The target is a DUF7673 domain-containing protein from Gammaproteobacteria.

Target sequence: MTTQTPINDFIHQLTHHESLRVRRIQQGVPALQRLIAVAQGETHQAAHCRRFLLSLYNSFEWPFDMRRLRALDPDLQQAALAVIELDWAGHEIHTHLHGGDEIFQDFWERETPPLPETD

Starting minibinder sequence: SLERLYEYYGPEYDRLDRLIAAQVAAELGPGTEAARRRERRLQERIARKLSPEARAAFYLYLRRREEERRRQ

Predicted starting complex, target first:
Amino acid sequence: MTTQTPINDFIHQLTHHESLRVRRIQQGVPALQRLIAVAQGETHQAAHCRRFLLSLYNSFEWPFDMRRLRALDPDLQQAALAVIELDWAGHEIHTHLHGGDEIFQDFWERETPPLPETD
Amino acid sequence: SLERLYEYYGPEYDRLDRLIAAQVAAELGPGTEAARRRERRLQERIARKLSPEARAAFYLYLRRREEERRRQ
Repeated sequence: MTTQTPINDFIHQLTHHESLRVRRIQQGVPALQRLIAVAQGETHQAAHCRRFLLSLYNSFEWPFDMRRLRALDPDLQQAALAVIELDWAGHEIHTHLHGGDEIFQDFWERETPPLPETD
Repeated sequence: SLERLYEYYGPEYDRLDRLIAAQVAAELGPGTEAARRRERRLQERIARKLSPEARAAFYLYLRRREEERRRQ
């Protein structure tokens, strides 16, 4: 009985940590869907959302200037914060979406500059 | 995905491993076969209290720790 207290305290804290992860997923998936809906459009904000999402998908190829978030409407700024927390929760960002691979490949193509012409 | 869960839980499982080792060593002495058996029983009891994802990460943690021991 007395020798179980530190381990029992640990299990309690781990249960809280797991509940936080689940909450982040529950709140983050709708936020991700909102950002994707904007990102699929043609606005200036759409480009910022595409670059933000690509950076979570592949930060080596798509480094992101965090100052671009300043240009988003406040509700989209809040969605971006929730998506950052979602990204921490143990799954790749695109796997939360039906068709996520195709969505992110579309963003990749749209943000990739055209090849220059030779001569 | 299991690798990302392993990374997520890793620091907590390092701490749990130290708590189990300290408790067992205090009761039975470090490095004994009795201590190893008690450690495994505690690990199993704890695993039963975890969510399925946390448990999967815990078993991966334990497997990798055992592999590291065998290299030493």

Every structure and outcome here comes from comparing computer predictions, and none is measured.

The first mutant carries Y13F, and its predicted hold on the target is neither firmer nor looser than that of the parent, the best design so far. Tyr13, in the binder's first helix, only grazes the target's Leu14, and phenylalanine does the same, which suggests that the hydroxyl adds little. Elsewhere, binder Glu27 gains a hydrogen bond to target Thr2, while binder Tyr9 loses one to target Glu18. The starting design remains the parent.

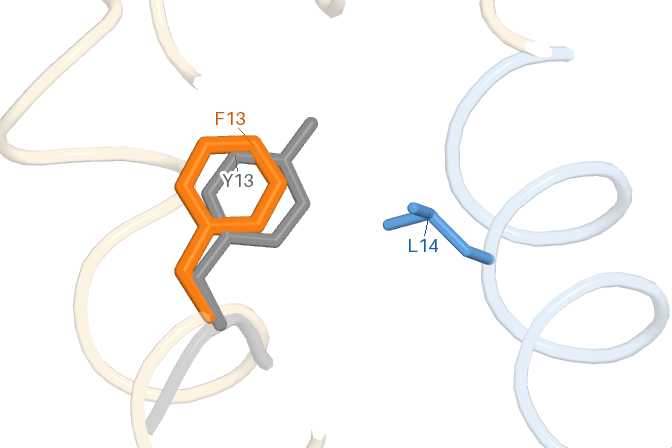
Y13F beside target Leu14, with the old side chain in gray, the new one in orange and the target in blue. Dashes in these pictures mark polar contacts in a single prediction; a bond that most other predictions lack is treated as absent in the text.

The R15F/E53L mutant's engagement with the target is predicted to fade. In the parent, Arg15 of the first helix hydrogen-bonds to target Gln13, and Glu53 of the third forms a salt bridge with target Arg21. Hydrophobic replacements can make neither interaction, which may be why the mutant cannot be placed reliably on the target. The blame cannot be divided, and both mutations are dropped.

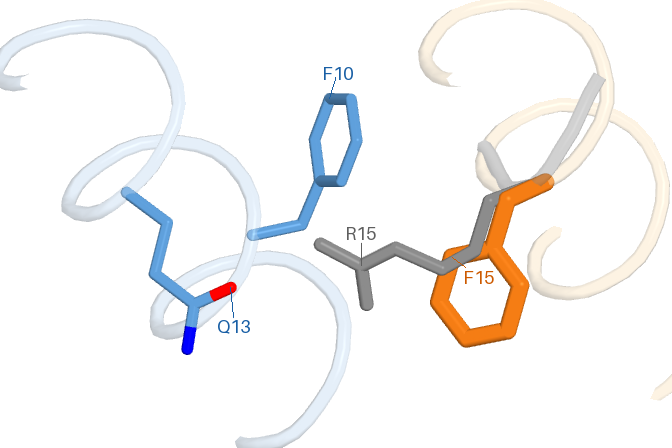
R15F overlaid on the parent's pose, near target Phe10 and Gln13.

If L5F/L42R is applied to the binder, binding is expected to go down. Binder Leu5, early in the first helix, rests against Gly90 in a target loop, while Leu42, in the second helix, just brushes target Gln4. The mutant adds bulk at one site and charge at the other, and its placement is too uncertain to show which matters. Neither is kept.

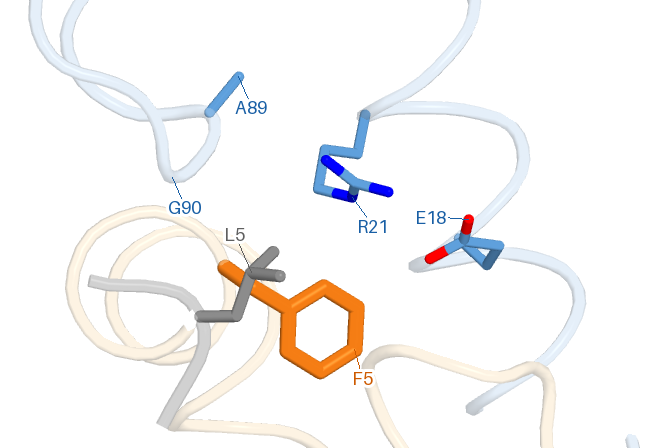
L5F overlaid on the parent's pose, with target Glu18, Arg21, Ala89 and Gly90.

Introducing Y13F/L16E into the first helix leaves the binder's predicted affinity about unchanged. Binder Phe13 now lies against target Phe10 and Leu14, and Glu16 meets Phe10 as leucine did. Binder Glu12 shifts from target Phe10 toward His17. Glutamate is usually a poor partner for a nonpolar ring, so the closer packing at position 13 may be offsetting a cost. The parent is retained.

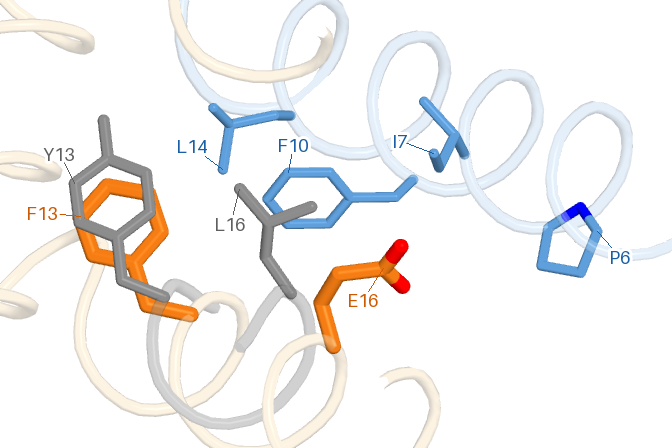
Y13F/L16E facing target Pro6, Ile7, Phe10 and Leu14.

For I46V, the computed binding outlook is neutral. Ile46, in the binder's second helix, contacts target Ile7. The smaller valine contacts target Ile11 instead, as does binder Lys49. Trading one hydrophobic neighbor for another seems to be an even exchange, and isoleucine stays.

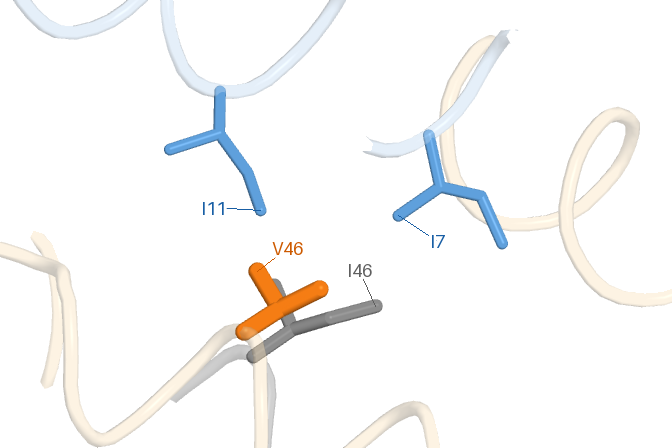
I46V next to target Ile7 and Ile11.

Judged against the parent, the I46P mutant's predicted hold is far looser. Where isoleucine sat against target Ile7, there is now no dependable bound arrangement to inspect. Proline lacks the backbone amide hydrogen that a helix relies on. Since valine is tolerated here, distortion of the binder's second helix is a likelier cause than the smaller side chain. The mutation is discarded.

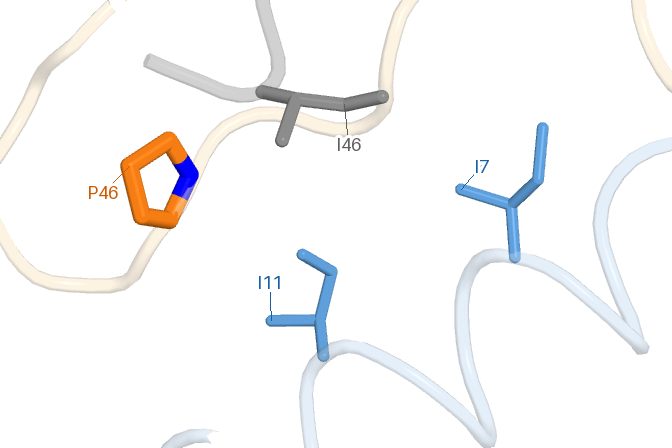
I46P overlaid on the parent's pose, beside target Ile7 and Ile11.

With Q23D/E53R, modelled engagement weakens. Gln23, in the binder's first helix, skims target Thr3, Gln4 and Ile7, and binder Glu53 pairs with target Arg21. The mutant has no clear docking position. Arg53 would put like charges together, and aspartate suits helices poorly, so either mutation could be responsible. The parent stands.

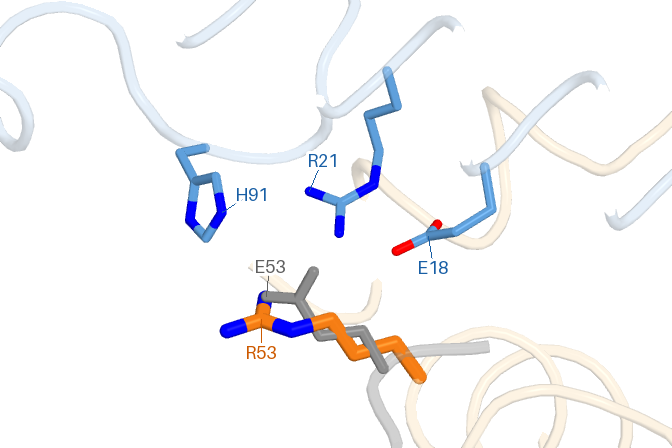
E53R with target Glu18, Arg21 and His91.

If L5F is applied alone, predicted binding goes down. Leucine's fit against target Gly90 gives way to an uncertain placement of the whole binder. Glycine has no side chain, so its partner lies close to the target's backbone, where a rigid ring may not fit. L5F is rejected, and it could account for the earlier L5F/L42R result by itself.

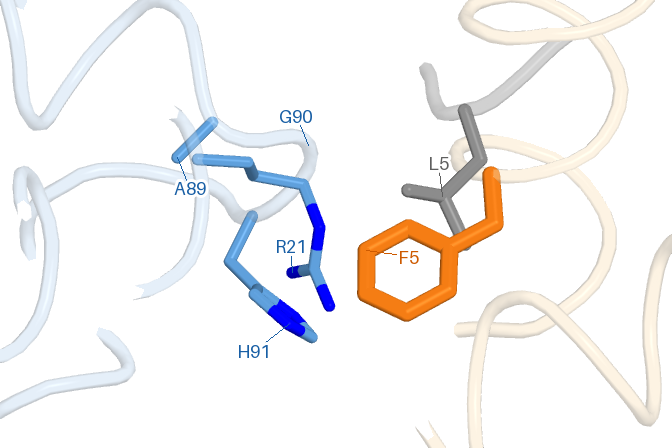
L5F among target Arg21, Ala89, Gly90 and His91.

Introducing E12I increases the binder's predicted affinity. Glu12, in the first helix, lies against target Phe10 and Leu14, and isoleucine keeps those same partners. The gain therefore probably comes from chemistry: a carboxylate is costly to pull out of water onto a greasy surface, whereas a branched hydrocarbon suits it. This mutant becomes the parent.

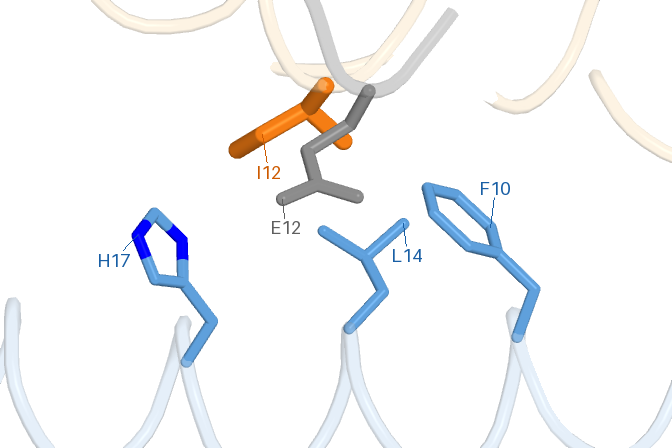
E12I against target Phe10, Leu14 and His17.

The computed binding outlook for Y8W is positive. In the current parent, Tyr8 of the first helix leans only on target Arg21. Tryptophan keeps that contact, hydrogen-bonds with target His17, and spreads across His17, Leu20, Trp88 and Ala89. Binder Tyr9 also reaches target His17. The larger ring appears to bridge the target's long helix and its Trp88 region better than tyrosine can. Y8W joins E12I in the parent.

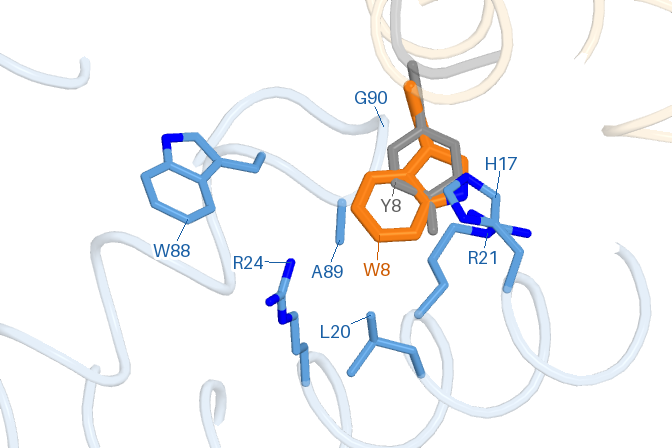
Y8W surrounded by target His17, Leu20, Arg21, Arg24, Trp88, Ala89 and Gly90.

Compared with this parent, L5K has a much looser predicted hold. Binder Leu5 still rests on target Gly90, and with lysine there no convincing complex emerges. A positive charge may be unwelcome in this close contact near target Arg21. Together with L5F, the result suggests that the site needs a moderately sized, nonpolar side chain. Leucine stays.

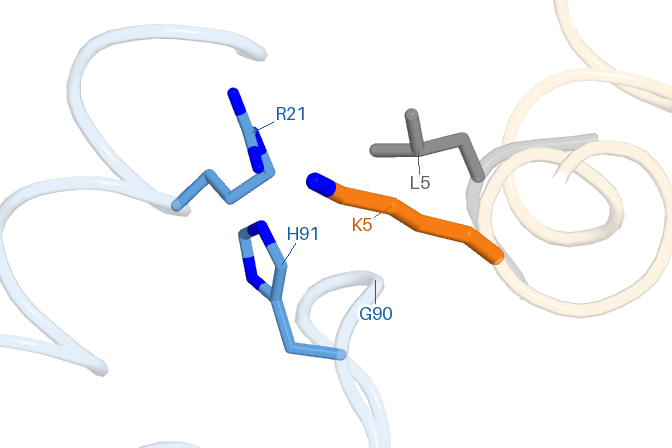
L5K overlaid on the parent's pose, near target Arg21, Gly90 and His91.

The L19I/K49L mutant's engagement is predicted to intensify. In the binder's first helix, position 19 moves from target Phe10 to Pro6. In the second, Lys49 had no consistent partner, while leucine lightly touches target Ile11. Binder Ile12 and Tyr13 gain contact with target Gln13 and Phe10, respectively, although binder Leu50 leaves target Leu14 and hydrogen bonds to target Arg21 and His91 disappear. Better coverage of the hydrophobic surface is plausible, but neither mutation can be credited alone. Both are carried forward.

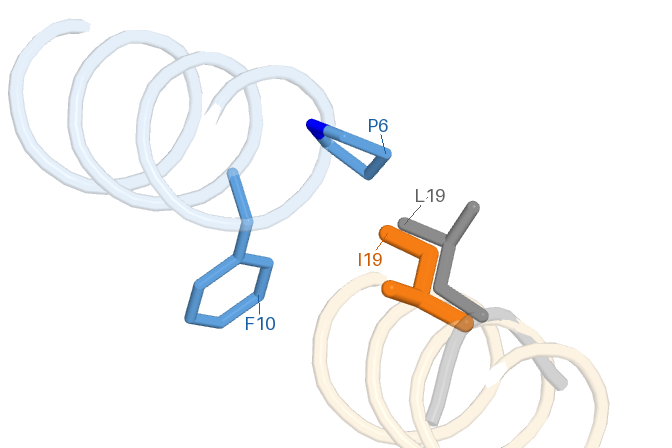
L19I beside target Pro6 and Phe10.

If Q23R is applied, binding is expected to drop sharply. Binder Gln23 makes only glancing contact with target Thr3 and Ile7, yet the arginine mutant cannot be docked with confidence. Such light contacts do not explain so large a loss, though a long, charged side chain may be hard to accommodate here. The parent keeps glutamine.

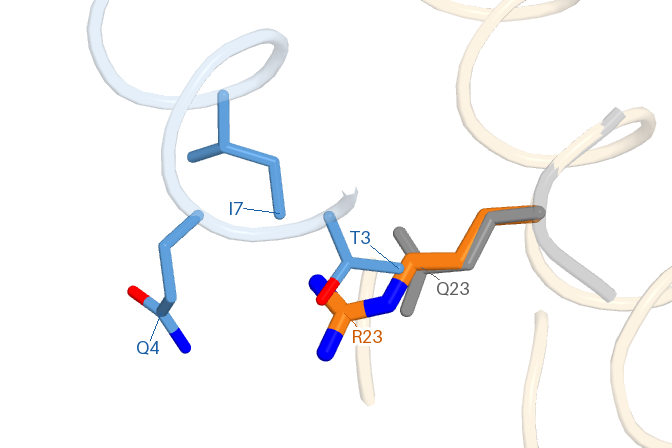
Q23R overlaid on the parent's pose, with target Thr3, Gln4 and Ile7.

Introducing L49F decreases predicted affinity. Phenylalanine, in the binder's second helix, presses against target Ile11, which leucine only brushed, and binder Trp8 gains contact with target Arg24. These contacts do not account for the decline, a reminder that more contact need not mean a better design. Leu49 is retained.

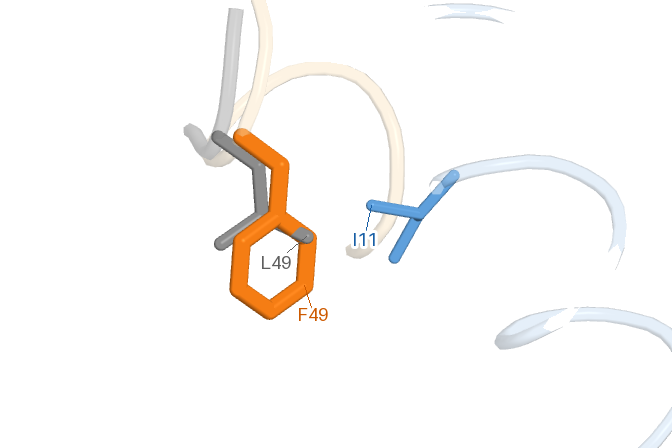
L49F next to target Ile11.

For R15Q, the modelled binding outlook is neutral. Binder Arg15 both lies against target Gln13 and hydrogen-bonds to it, while glutamine keeps just the hydrogen bond. Arginine's charge and extra reach appear to add little, and the parent is unchanged.

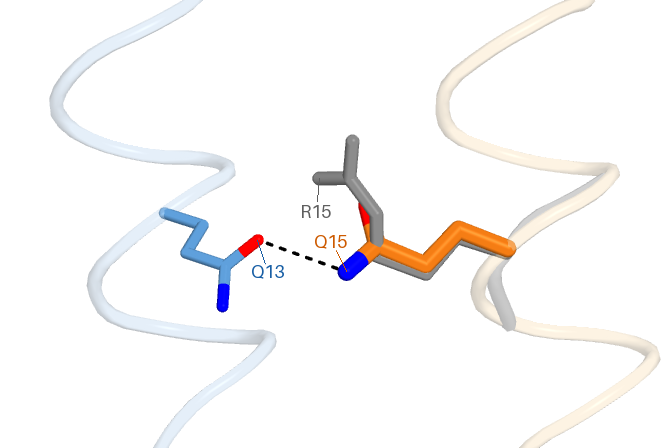
R15Q beside target Gln13.

Set against the parent, the I12V/Y13K mutant's predicted grip is far looser. Binder Ile12 nestles among target Phe10, Gln13, Leu14 and His17, and binder Tyr13 also covers Phe10. No trustworthy bound structure results. Valine may fill the space less well, and lysine brings charge to a hydrophobic patch, but their effects cannot be separated. Both are dropped.

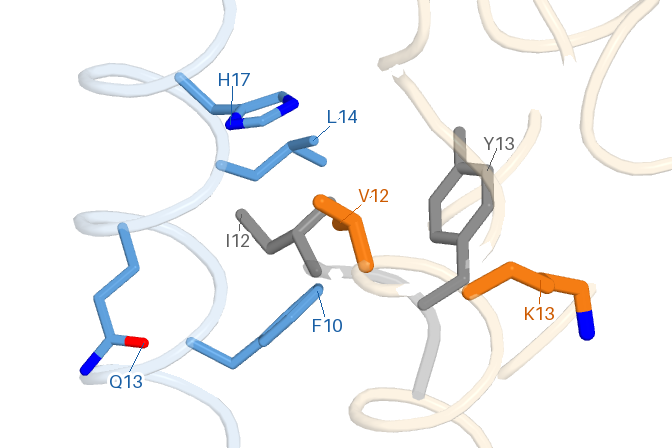
I12V/Y13K with target Phe10, Gln13, Leu14 and His17.

The R15S mutant's computed engagement remains steady. Even the short serine hydrogen-bonds to target Gln13, though it gives up arginine's packing there. As with glutamine, this suggests that binder position 15 accepts polar side chains of quite different lengths. Arg15 stays in the parent.

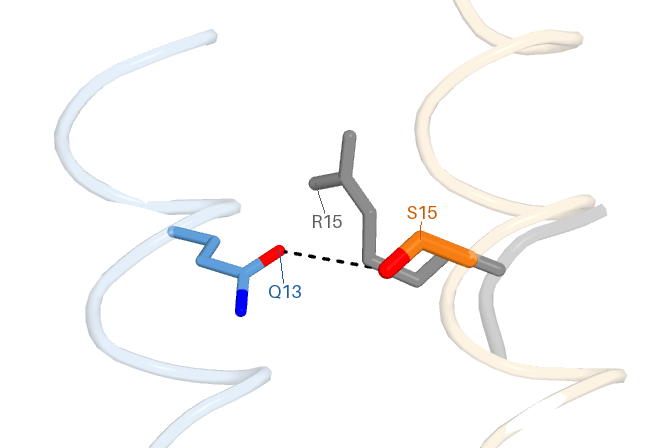
R15S beside target Gln13.

If R4S/I19M is applied, predicted binding goes down. Arg4, near the start of the binder's first helix, forms salt bridges with target Asp87 and Glu92, hydrogen-bonds to the backbone of Asp87, and lies along Gly90, His91 and Glu92. Serine manages only contact with Gly90 and a hydrogen bond to Glu92. Binder Met19 meets target Pro6 as isoleucine did. The lost salt bridges are the likelier cause, although R4S is not tested alone. Neither mutation is kept.

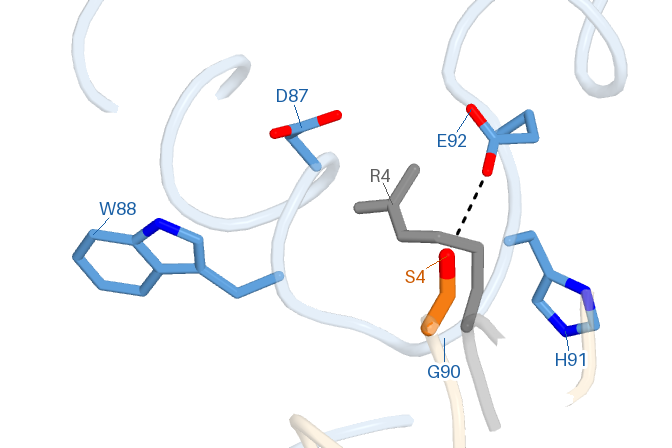
R4S with target Asp87, Trp88, Gly90, His91 and Glu92.

Introducing L16W raises predicted affinity. Both side chains reach from the binder's first helix to target Phe10, but tryptophan offers a broad aromatic surface that probably suits the ring better. Elsewhere, binder Tyr9 and Arg45 gain hydrogen bonds to target Arg21 and Gln4, respectively, and binder Leu42 meets target Thr3, while binder Ile19 leaves target Pro6. These shifts may contribute too. L16W is adopted.

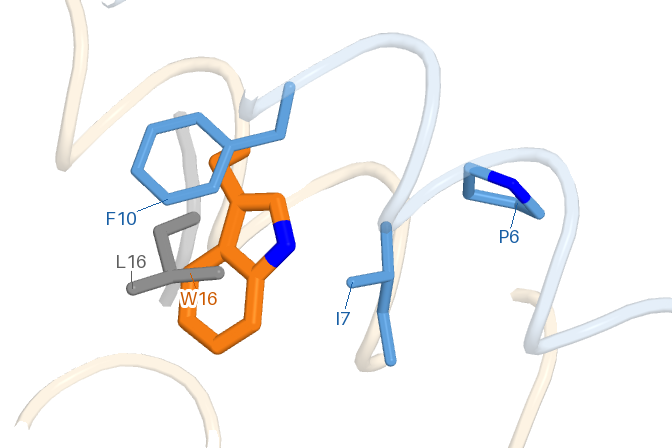
L16W facing target Pro6, Ile7 and Phe10.

The best design overall is Y8W/E12I/L16W/L19I/K49L. It is predicted to bind far better than the starting design, and its interface is modelled with confidence.

Final sequence: SLERLYEWYGPIYDRWDRIIAAQVAAELGPGTEAARRRERRLQERIARLLSPEARAAFYLYLRRREEERRRQ

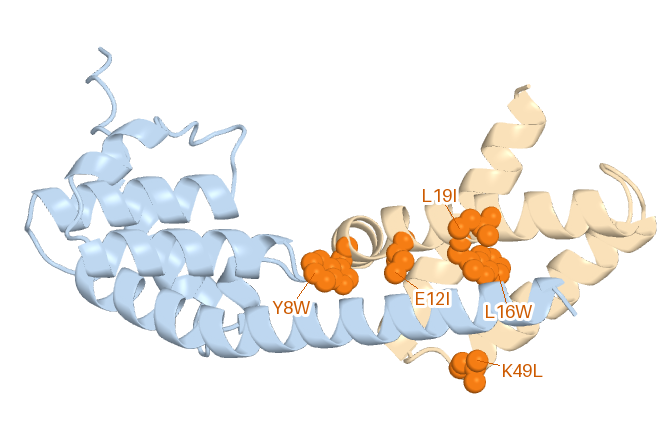
The final complex, with the target in pale blue, the binder in pale orange and the Y8W/E12I/L16W/L19I/K49L side chains as orange spheres.

Against this target, the predictions favor a binder whose first helix lays nonpolar side chains along the target's helical face. Tryptophan at binder position 8 spans target His17, Arg21 and Trp88, isoleucine at 12 sits by target Leu14, and tryptophan at 16 covers target Phe10, with tyrosine or phenylalanine alongside at 13. The second helix adds aliphatic support through Leu42, Ile46 and Leu49, with valine tolerated at 46. Ile19 and Leu49 are favored as a pair.

Around this core, the predictions favor leucine at binder position 5, against target Gly90, and complementary charges: binder Arg4 for target Asp87 and Glu92, and binder Glu53 for target Arg21. The mutants supporting those charges all carry a second mutation, so that advice is less certain. Binder Tyr9 supplies hydrogen bonds to target Glu18 and Arg21, while binder position 15 does about equally well with arginine, glutamine or serine.

The predictions disfavor phenylalanine or lysine at binder position 5, arginine at 23, proline at 46 and phenylalanine at 49, as well as the combination I12V/Y13K. Larger aromatic side chains help at positions 8 and 16, but at 5 and 49 leucine fares better.